Antibody variants against a STAS/SEC14 domain-containing protein

The target is a STAS/SEC14 domain-containing protein from Myxococcota: MFRGVSNSELGLAVGVFSGDSNTDADYARYVEWLSDLLARHRHLARPVLVQIVERGNPVPNARWRIRIAEAARAVPSDALFVLVSDSALVRGTARAIGWLAPRAYEMRVCADIEEGLSVVEAWRGVALPELRELHDRACGRVGQAL

Starting Fv (heavy H: and light L:, each numbered sequentially; unprefixed residues are the target's): VH: DVQLQESGPSLVKPSQTLSLTCSVTGDSITRQYWSWIRKFPGNRLEYMGYVSSKGLTKYNPSLKSRISITRDTSKNQYYLDLNSVTTEDTATYYCANDAGRYWGQGTLVTVSA VL: DIVLTQSPATLSVTPGNSVSLSCRASQSVSKALHWYQQKSHESPRLLIKYASRRESGIPSRFRGRGRGTRFRLSINSVETEDFGMYFCQQSMTRPLTFGGGTKLEIK

Computed backbone of the complex, before any changes:
């Protein structure tokens, strides 16, 4: 399953793939969300996208990787892309072939969400609590107190 | 401890190319974005452009065909070339990381016959 | 390009008093507005990022606020080391632009 959210005031976006599988509809939603995000943010300086692949969620197949790469052609060279997964396979695949190939932007691959958030904060040079808020929204946890 | 230092000539003749070097210590230039900013007489600051961690560049449209930013990762240096200068290019030139935390001391370049 | 207009151009203050500096953007920059200090013969020093977020090591007497097109930098109980130039800078839209500056000087 895919869910994506953004904060256009700060040029931040968070996408989450969750569950043990994705349907073609899940990938189609991701490609559409990514294309819309890049169009809406085309004038923003230094935009950030954090992509989370949760435990058990697979690497996209070759057909969907091609579709993702096509949508990603609009990613500007001053963007930061952070891939987060605790899966060595997902991280290894992202390093070998890139998630949003072709790659003209800064890419970082992280093992956990805290590392990913820290990378963005270091890159922006400031604390960004909105990243945690976006992550919670993308996971569907907004408004829950546990 | 990231430190930046500008170097180059302090006097350039009109129509020539202004060339500056930024030497970076304390981090690899492949880990950040690096910028050039200039301050004109009268305290007006202008963002000139950057080189990315992957060596890609983007320039202020006001400087478009006149500006080139390059780098040498083996020397941990990046460079500014500004072509066809006029007296209006007289300014203090700064190198900085693009996030704005680290700046060089600045170097005054005068364009005069 | 986004034009940032700073006012006043010069602000005279006695140490110990408080001041407020203005930055107005020609169009919305949301929160992507940053403040720098530059003293004579020194490099710019980052004070505030994203309107209100103090850089590490910046004293709490520096406070930023604003969103959209209107921003302020406040300095409570100005100290002698605070005199110099103050610039705002936006990072919302390419190209990045700076304001014309406010000179803070001793009264």

Nothing here has been tested at the bench, so all structures and effects on binding are model predictions.

1. The swap L:R53H gives lower predicted affinity than the starting design, which remains the reference. In CDR-L2, L:Arg53 lies against Val126, hydrogen-bonds to the Ala127 backbone and forms a salt bridge with Glu130. Histidine keeps only the Val126 contact, probably because it is too short and too weakly charged to do the rest.

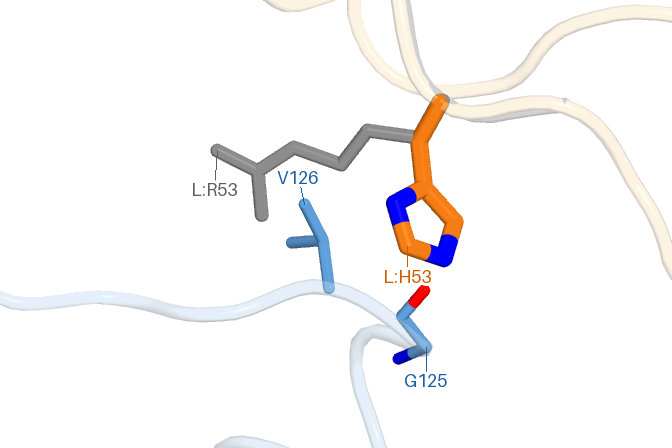
L:R53H near Gly125 and Val126, with the old binder laid onto the new pose; in close-ups the old side chain is gray, the new one orange and target residues blue. The close-ups each come from a single predicted structure, whose polar contacts are dashed; the description keeps to bonds found in a majority of the models.

2. With L:S30E, predicted affinity is essentially unchanged, and the swap is not kept. Both side chains rest against Glu9 from CDR-L1. Glutamate puts like charges close together, but the model tolerates this, perhaps because the side chain can turn toward solvent.

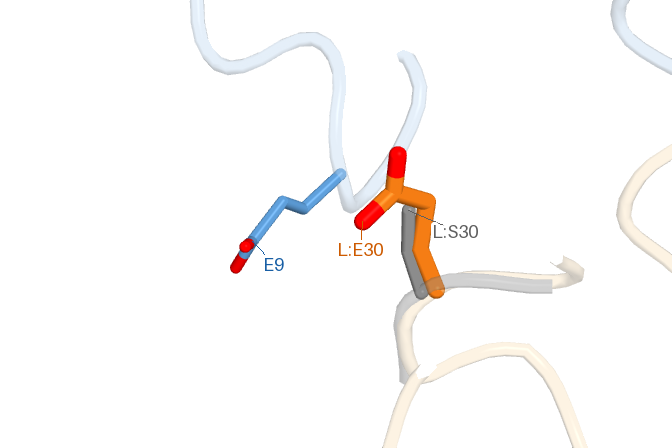
L:S30E beside Glu9.

3. H:Y33W together with L:R94Q is about as likely to bind as the reference, by the model, so neither is adopted. In CDR-H1, tryptophan gives up tyrosine's contacts with Arg46 and Ser77, but reaches Trp123 and hydrogen-bonds to Glu106. In CDR-L3, glutamine loses arginine's bonds to the Arg42 and Leu44 backbone, and the Asp78 salt bridge becomes a hydrogen bond. H:Tyr47 and H:Tyr50 pick up Arg46, so gains and losses may cancel.

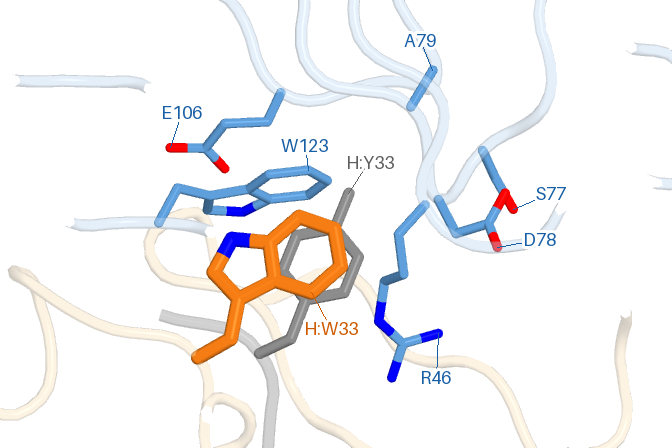
H:Y33W among Arg46, Ser77, Asp78, Glu106 and Trp123.

4. H:R101H raises predicted affinity and becomes the new reference. This CDR-H3 arginine has no stable contact with the target, whereas histidine settles against Gly125 and hydrogen-bonds to its backbone. Glycine leaves the main chain exposed, which plausibly suits a compact polar ring.

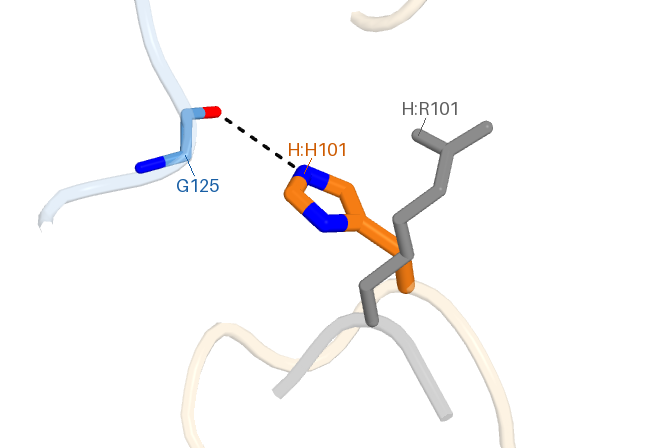
H:R101H beside Gly125.

5. Combining H:Y33E, L:Y50E and L:R53N makes predicted affinity much lower, and the variant is dropped. H:Glu33 forms a salt bridge with Arg46 but loses the ring's packing on Glu106 and Trp123. In CDR-L2, L:Glu50 keeps Val126 while losing Leu10 and the hydrogen bond to Arg124, and L:Asn53 lets go of Ala127 and Glu130. H:His101 also leaves Gly125. A weakened hold on this loop is a likely cause, though no one swap can be blamed.

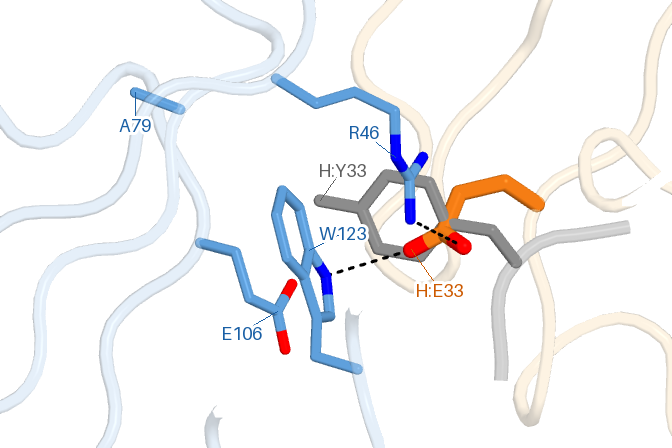
H:Y33E with Arg46, Ala79, Glu106 and Trp123.

6. The pair H:K58S and L:S30T is more likely to bind, by the model, and both are carried forward. Threonine stays against Glu9 and adds a hydrogen bond to its backbone, perhaps because branching steadies the hydroxyl. Position H:58 in CDR-H2 only grazes the target with either residue, while L:Leu96 gains contact with Arg46. The threonine offers the more visible explanation, but the swaps are not tested separately.

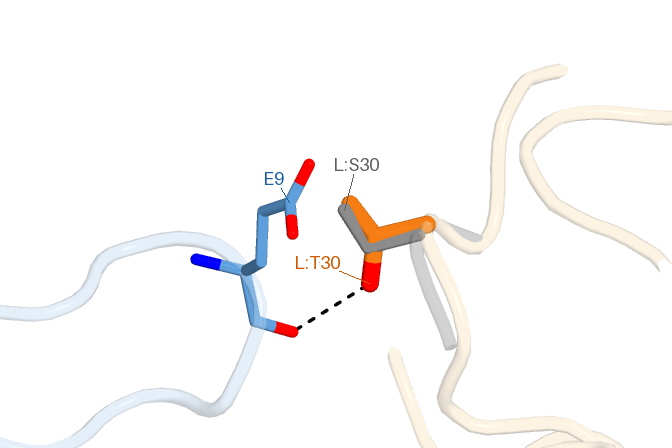
L:S30T beside Glu9.

7. Predicted affinity holds level with H:S52G, H:L56F and L:S91T, leaving the reference in place. Glycine removes a CDR-H2 hydrogen bond to Glu106, and phenylalanine shifts the neighbouring packing from Ala104 and Tyr105 to Arg103 and Ala104. L:Thr91, like serine, only brushes Ala45. Either the lost bond matters little or the other swaps make up for it.

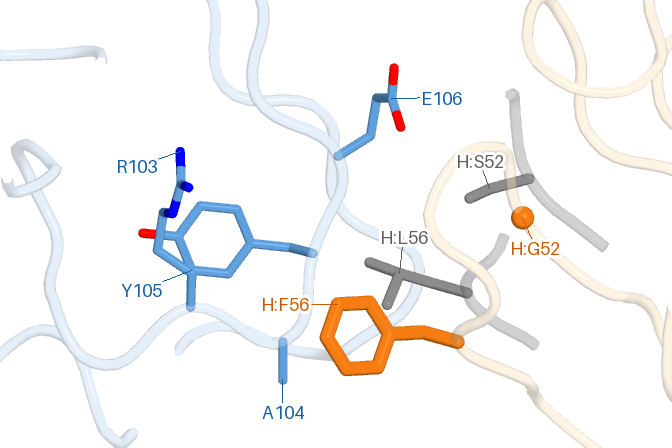
H:L56F and H:S52G along Arg103, Ala104, Tyr105 and Glu106.

8. H:L56T plus L:R53W is far less likely to bind, by the model, and is discarded. No reliable pose emerges, so only the old contacts can be discussed. Threonine offers less nonpolar surface to Ala104 and Tyr105 than leucine, and tryptophan cannot form the Glu130 salt bridge. The latter fits the loss seen with L:R53H alone.

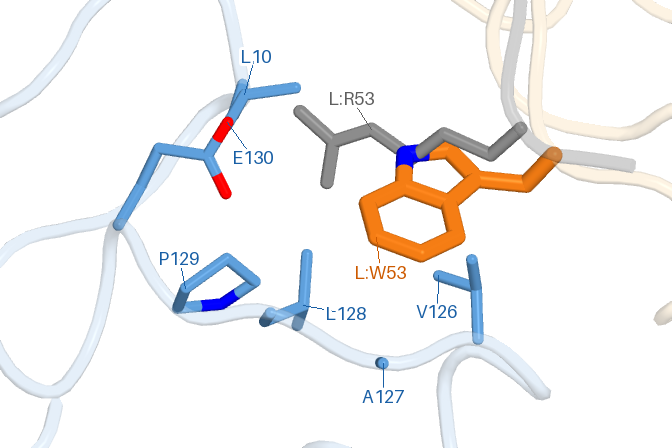
L:R53W with Leu10 and the stretch from Val126 to Glu130.

9. For H:D98N with L:Y50P, predicted affinity is much lower, and the reference stands. The model cannot place this variant with confidence. Asparagine lacks the charge behind the CDR-H3 salt bridge to Arg46. Proline has neither tyrosine's reach toward Leu10 and Val126 nor its hydroxyl for Arg124, and may distort the loop. Either swap could be responsible.

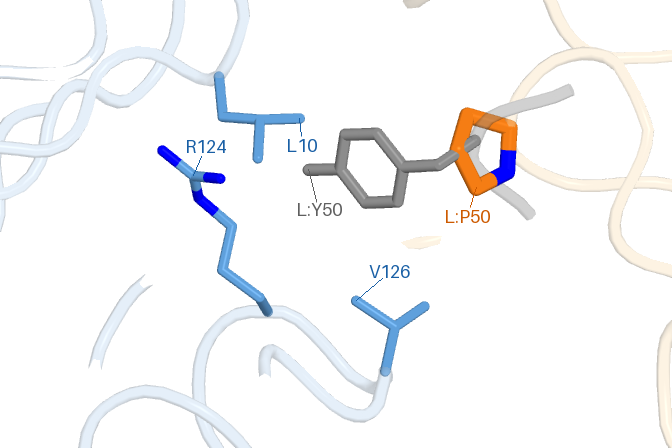
L:Y50P with Leu10, Arg124 and Val126.

10. H:S53N and L:Y50N together give sharply lower predicted affinity and are not retained. The pose is again uncertain. In the reference, H:Ser53 hydrogen-bonds to Glu106, which asparagine might do only with a different geometry. At L:50, a small amide seems a poor substitute for a ring spanning Leu10 and Val126.

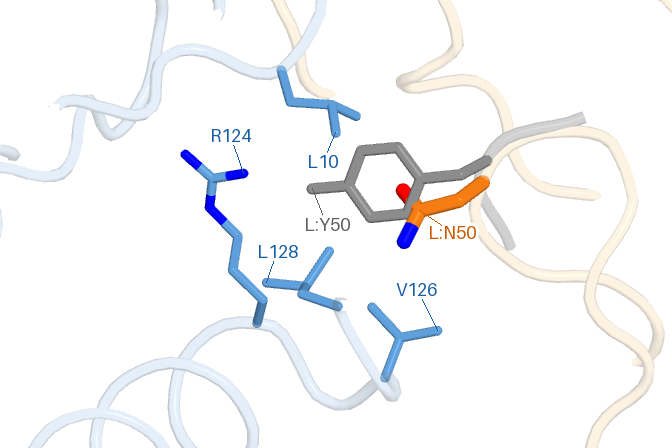
L:Y50N near Leu10, Arg124, Val126 and Leu128, with the variant laid onto the earlier design's pose.

11. L:L96V lowers predicted affinity, so leucine stays. From CDR-L3, leucine packs against Arg46, which the shorter valine hardly reaches. H:Tyr50 loses its contact with Arg46 too. This suggests that the arginine benefits from close packing around it as well as from a countercharge.

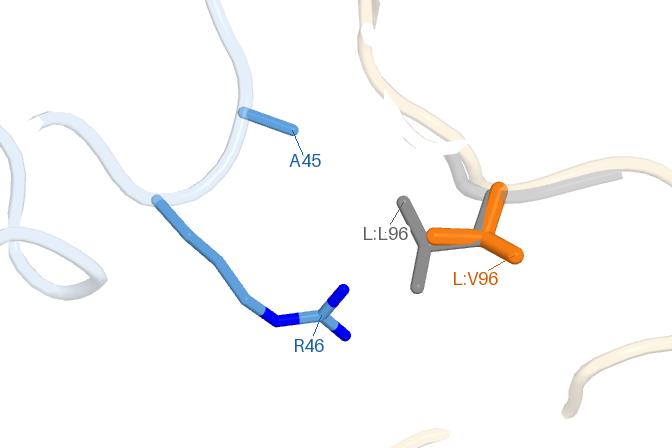
L:L96V near Ala45 and Arg46.

12. With H:S58V and L:M92F, predicted affinity is higher, and this variant takes over as the reference. Valine packs against Ser77 and Asp78, where serine scarcely makes contact. In CDR-L3, phenylalanine preserves methionine's contact with Leu44 and the main-chain hydrogen bond to Ala45. Fuller packing at H:58 or a more rigid side chain at L:92 could account for the gain.

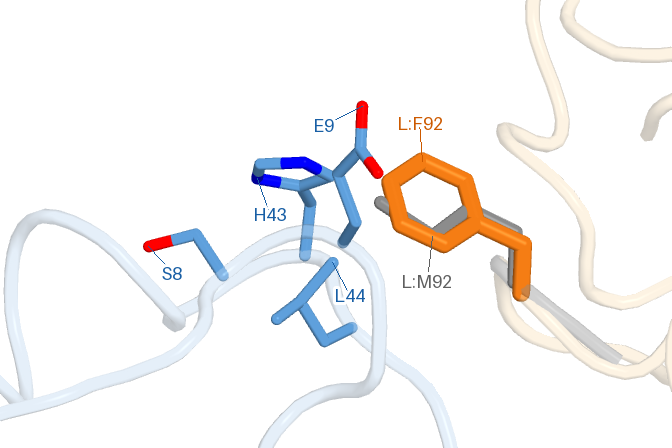
L:M92F among Ser8, Glu9, His43 and Leu44.

13. The combination of H:K54N, L:T30S and L:R94Y is much less likely to bind, by the model, and is set aside. H:Asn54 trades packing on Glu106 for a backbone hydrogen bond, and L:Ser30 keeps threonine's contacts. L:Tyr94 merely skims Ala45, losing arginine's bonds to Arg42, Leu44 and Asp78 and its packing on Pro76. H:Tyr47 and H:Tyr50 also release Arg46, and H:Ser52 releases Glu106. Since glutamine at L:94 is tolerated in variant 3, a poorly fitting ring is a better suspect than lost charge alone.

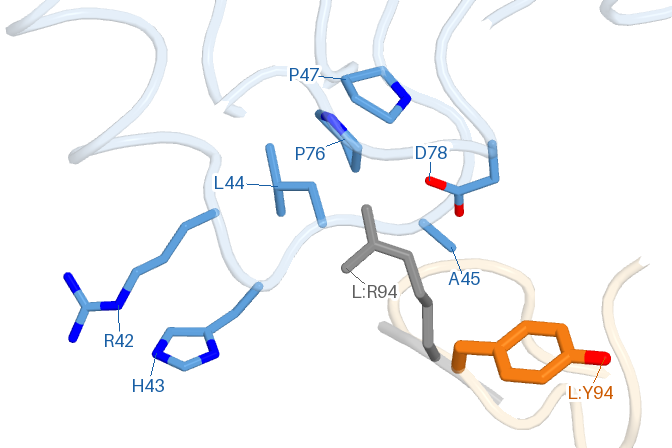
L:R94Y with Arg42, Leu44, Ala45, Pro76 and Asp78.

14. H:K54R, L:E55I and L:T93Y give higher predicted affinity, and all three enter the reference. In CDR-H2, H:Arg54 keeps the packing on Glu106 and adds a hydrogen bond to it through its own backbone. L:Tyr93 reaches His43, which threonine only grazes. L:Ile55 remains at the fringe near Gly125, while nearby L:Tyr50 gains packing on Arg124. The contacts suggest a snugger fit, without showing which swap matters most.

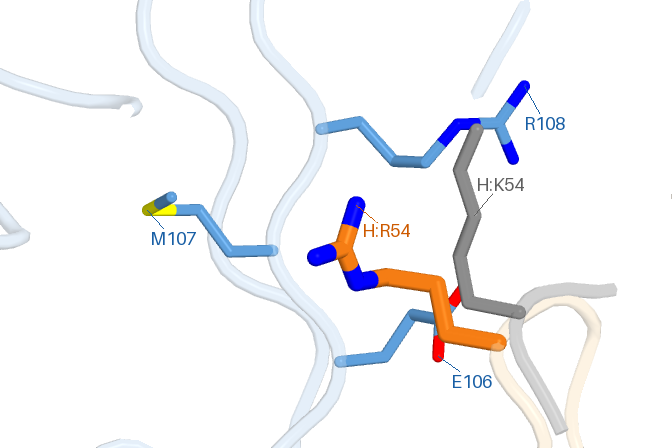
H:K54R beside Glu106, Met107 and Arg108.

15. H:Y33V makes no real difference to predicted affinity and is not carried forward. Valine still touches Trp123 but loses Glu106, while H:Arg54 gains contacts with Met107 and the Tyr105 backbone. An aromatic ring therefore seems optional at H:33, at least with this neighbour.

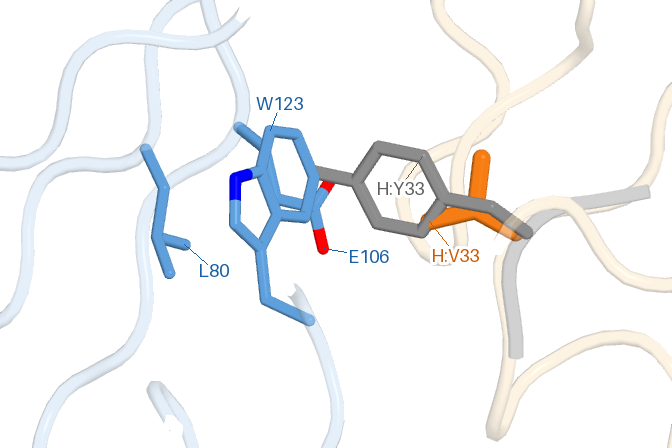
H:Y33V with Leu80, Glu106 and Trp123.

16. By the model, L:S91R is less likely to bind, and the reference is unchanged. Serine sits in CDR-L3 with only a glancing contact to Ala45, whereas arginine brings a positive charge close to Arg46. L:Lys49 also loses its packing on Gly125, and L:Tyr50 its packing on Arg124. Repulsion and crowding are both plausible, given that threonine is tolerated in variant 7.

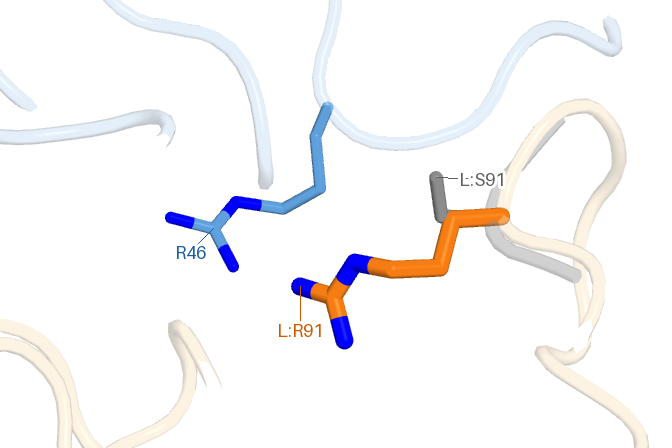
L:S91R beside Arg46.

17. H:Y33F with L:Y50W leaves predicted affinity far lower, and neither is kept. Phenylalanine preserves the contacts with Glu106 and Trp123. Tryptophan still meets Leu10 and Arg124, but loses Val126 and the hydrogen bond to Arg124. L:Lys49 also slips off Gly125, and L:Phe92 off Glu9. Because H:33 accepts even valine, L:Y50W is the likelier cause.

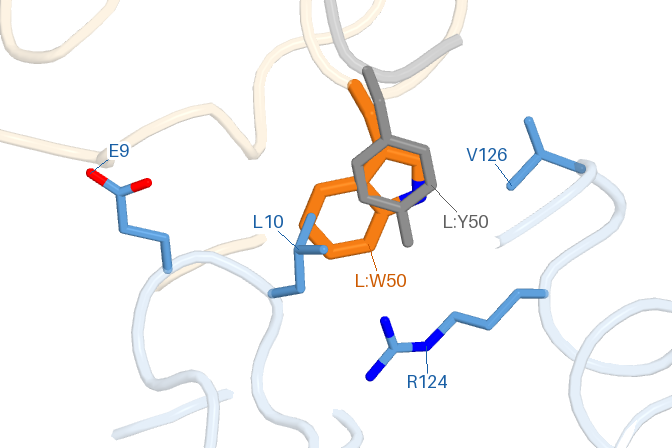
L:Y50W among Glu9, Leu10, Arg124 and Val126.

The best design overall is variant 14, with much higher predicted affinity than the start and a confidently modelled interface. It carries H:K54R, H:K58V, H:R101H, L:S30T, L:E55I, L:M92F and L:T93Y.

Final sequences: VH: DVQLQESGPSLVKPSQTLSLTCSVTGDSITRQYWSWIRKFPGNRLEYMGYVSSRGLTVYNPSLKSRISITRDTSKNQYYLDLNSVTTEDTATYYCANDAGHYWGQGTLVTVSA VL: DIVLTQSPATLSVTPGNSVSLSCRASQSVTKALHWYQQKSHESPRLLIKYASRRISGIPSRFRGRGRGTRFRLSINSVETEDFGMYFCQQSFYRPLTFGGGTKLEIK

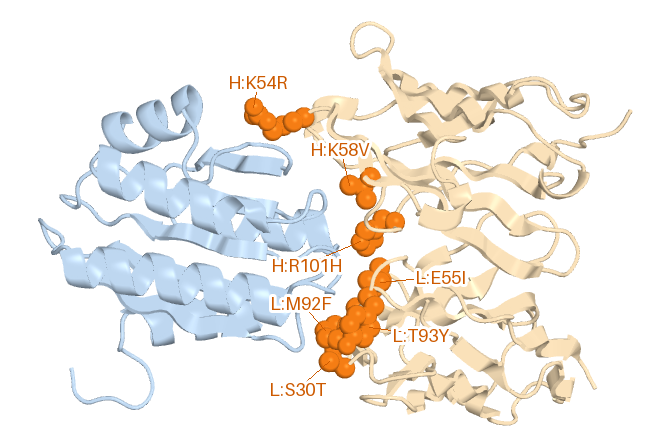
The final complex, with the target pale blue, the binder pale orange and side chains that differ from the start as orange spheres.

The predictions favor a firm hold on the target's stretch from Arg124 to Glu130. That means a long cation at L:53 to reach Glu130, histidine at H:101 against Gly125, and tyrosine at L:50 to combine packing with a hydrogen bond to Arg124. Every variant replacing that tyrosine fares much worse in the model, although each carries other swaps too.

Around Arg46, the favored design supplies a negative charge from H:Asp98, contacts from H:Tyr47 and H:Tyr50, and leucine's full reach at L:96. Nearby, L:94 seems to want a flexible polar side chain that can bond to Asp78, with arginine also gripping the Arg42 and Leu44 backbone.

At the edges, the predicted gains come in groups of swaps that include threonine at L:30 by Glu9, valine at H:58 by Ser77 and Asp78, aromatics at L:92 and L:93 by Leu44 and His43, and arginine at H:54 by Glu106. H:33 appears forgiving among hydrophobic residues. The predictions argue against arginine at L:91 next to Arg46, shortening L:96, giving up the arginine at L:53 and, less certainly, replacing L:Tyr50 or putting a ring at L:94.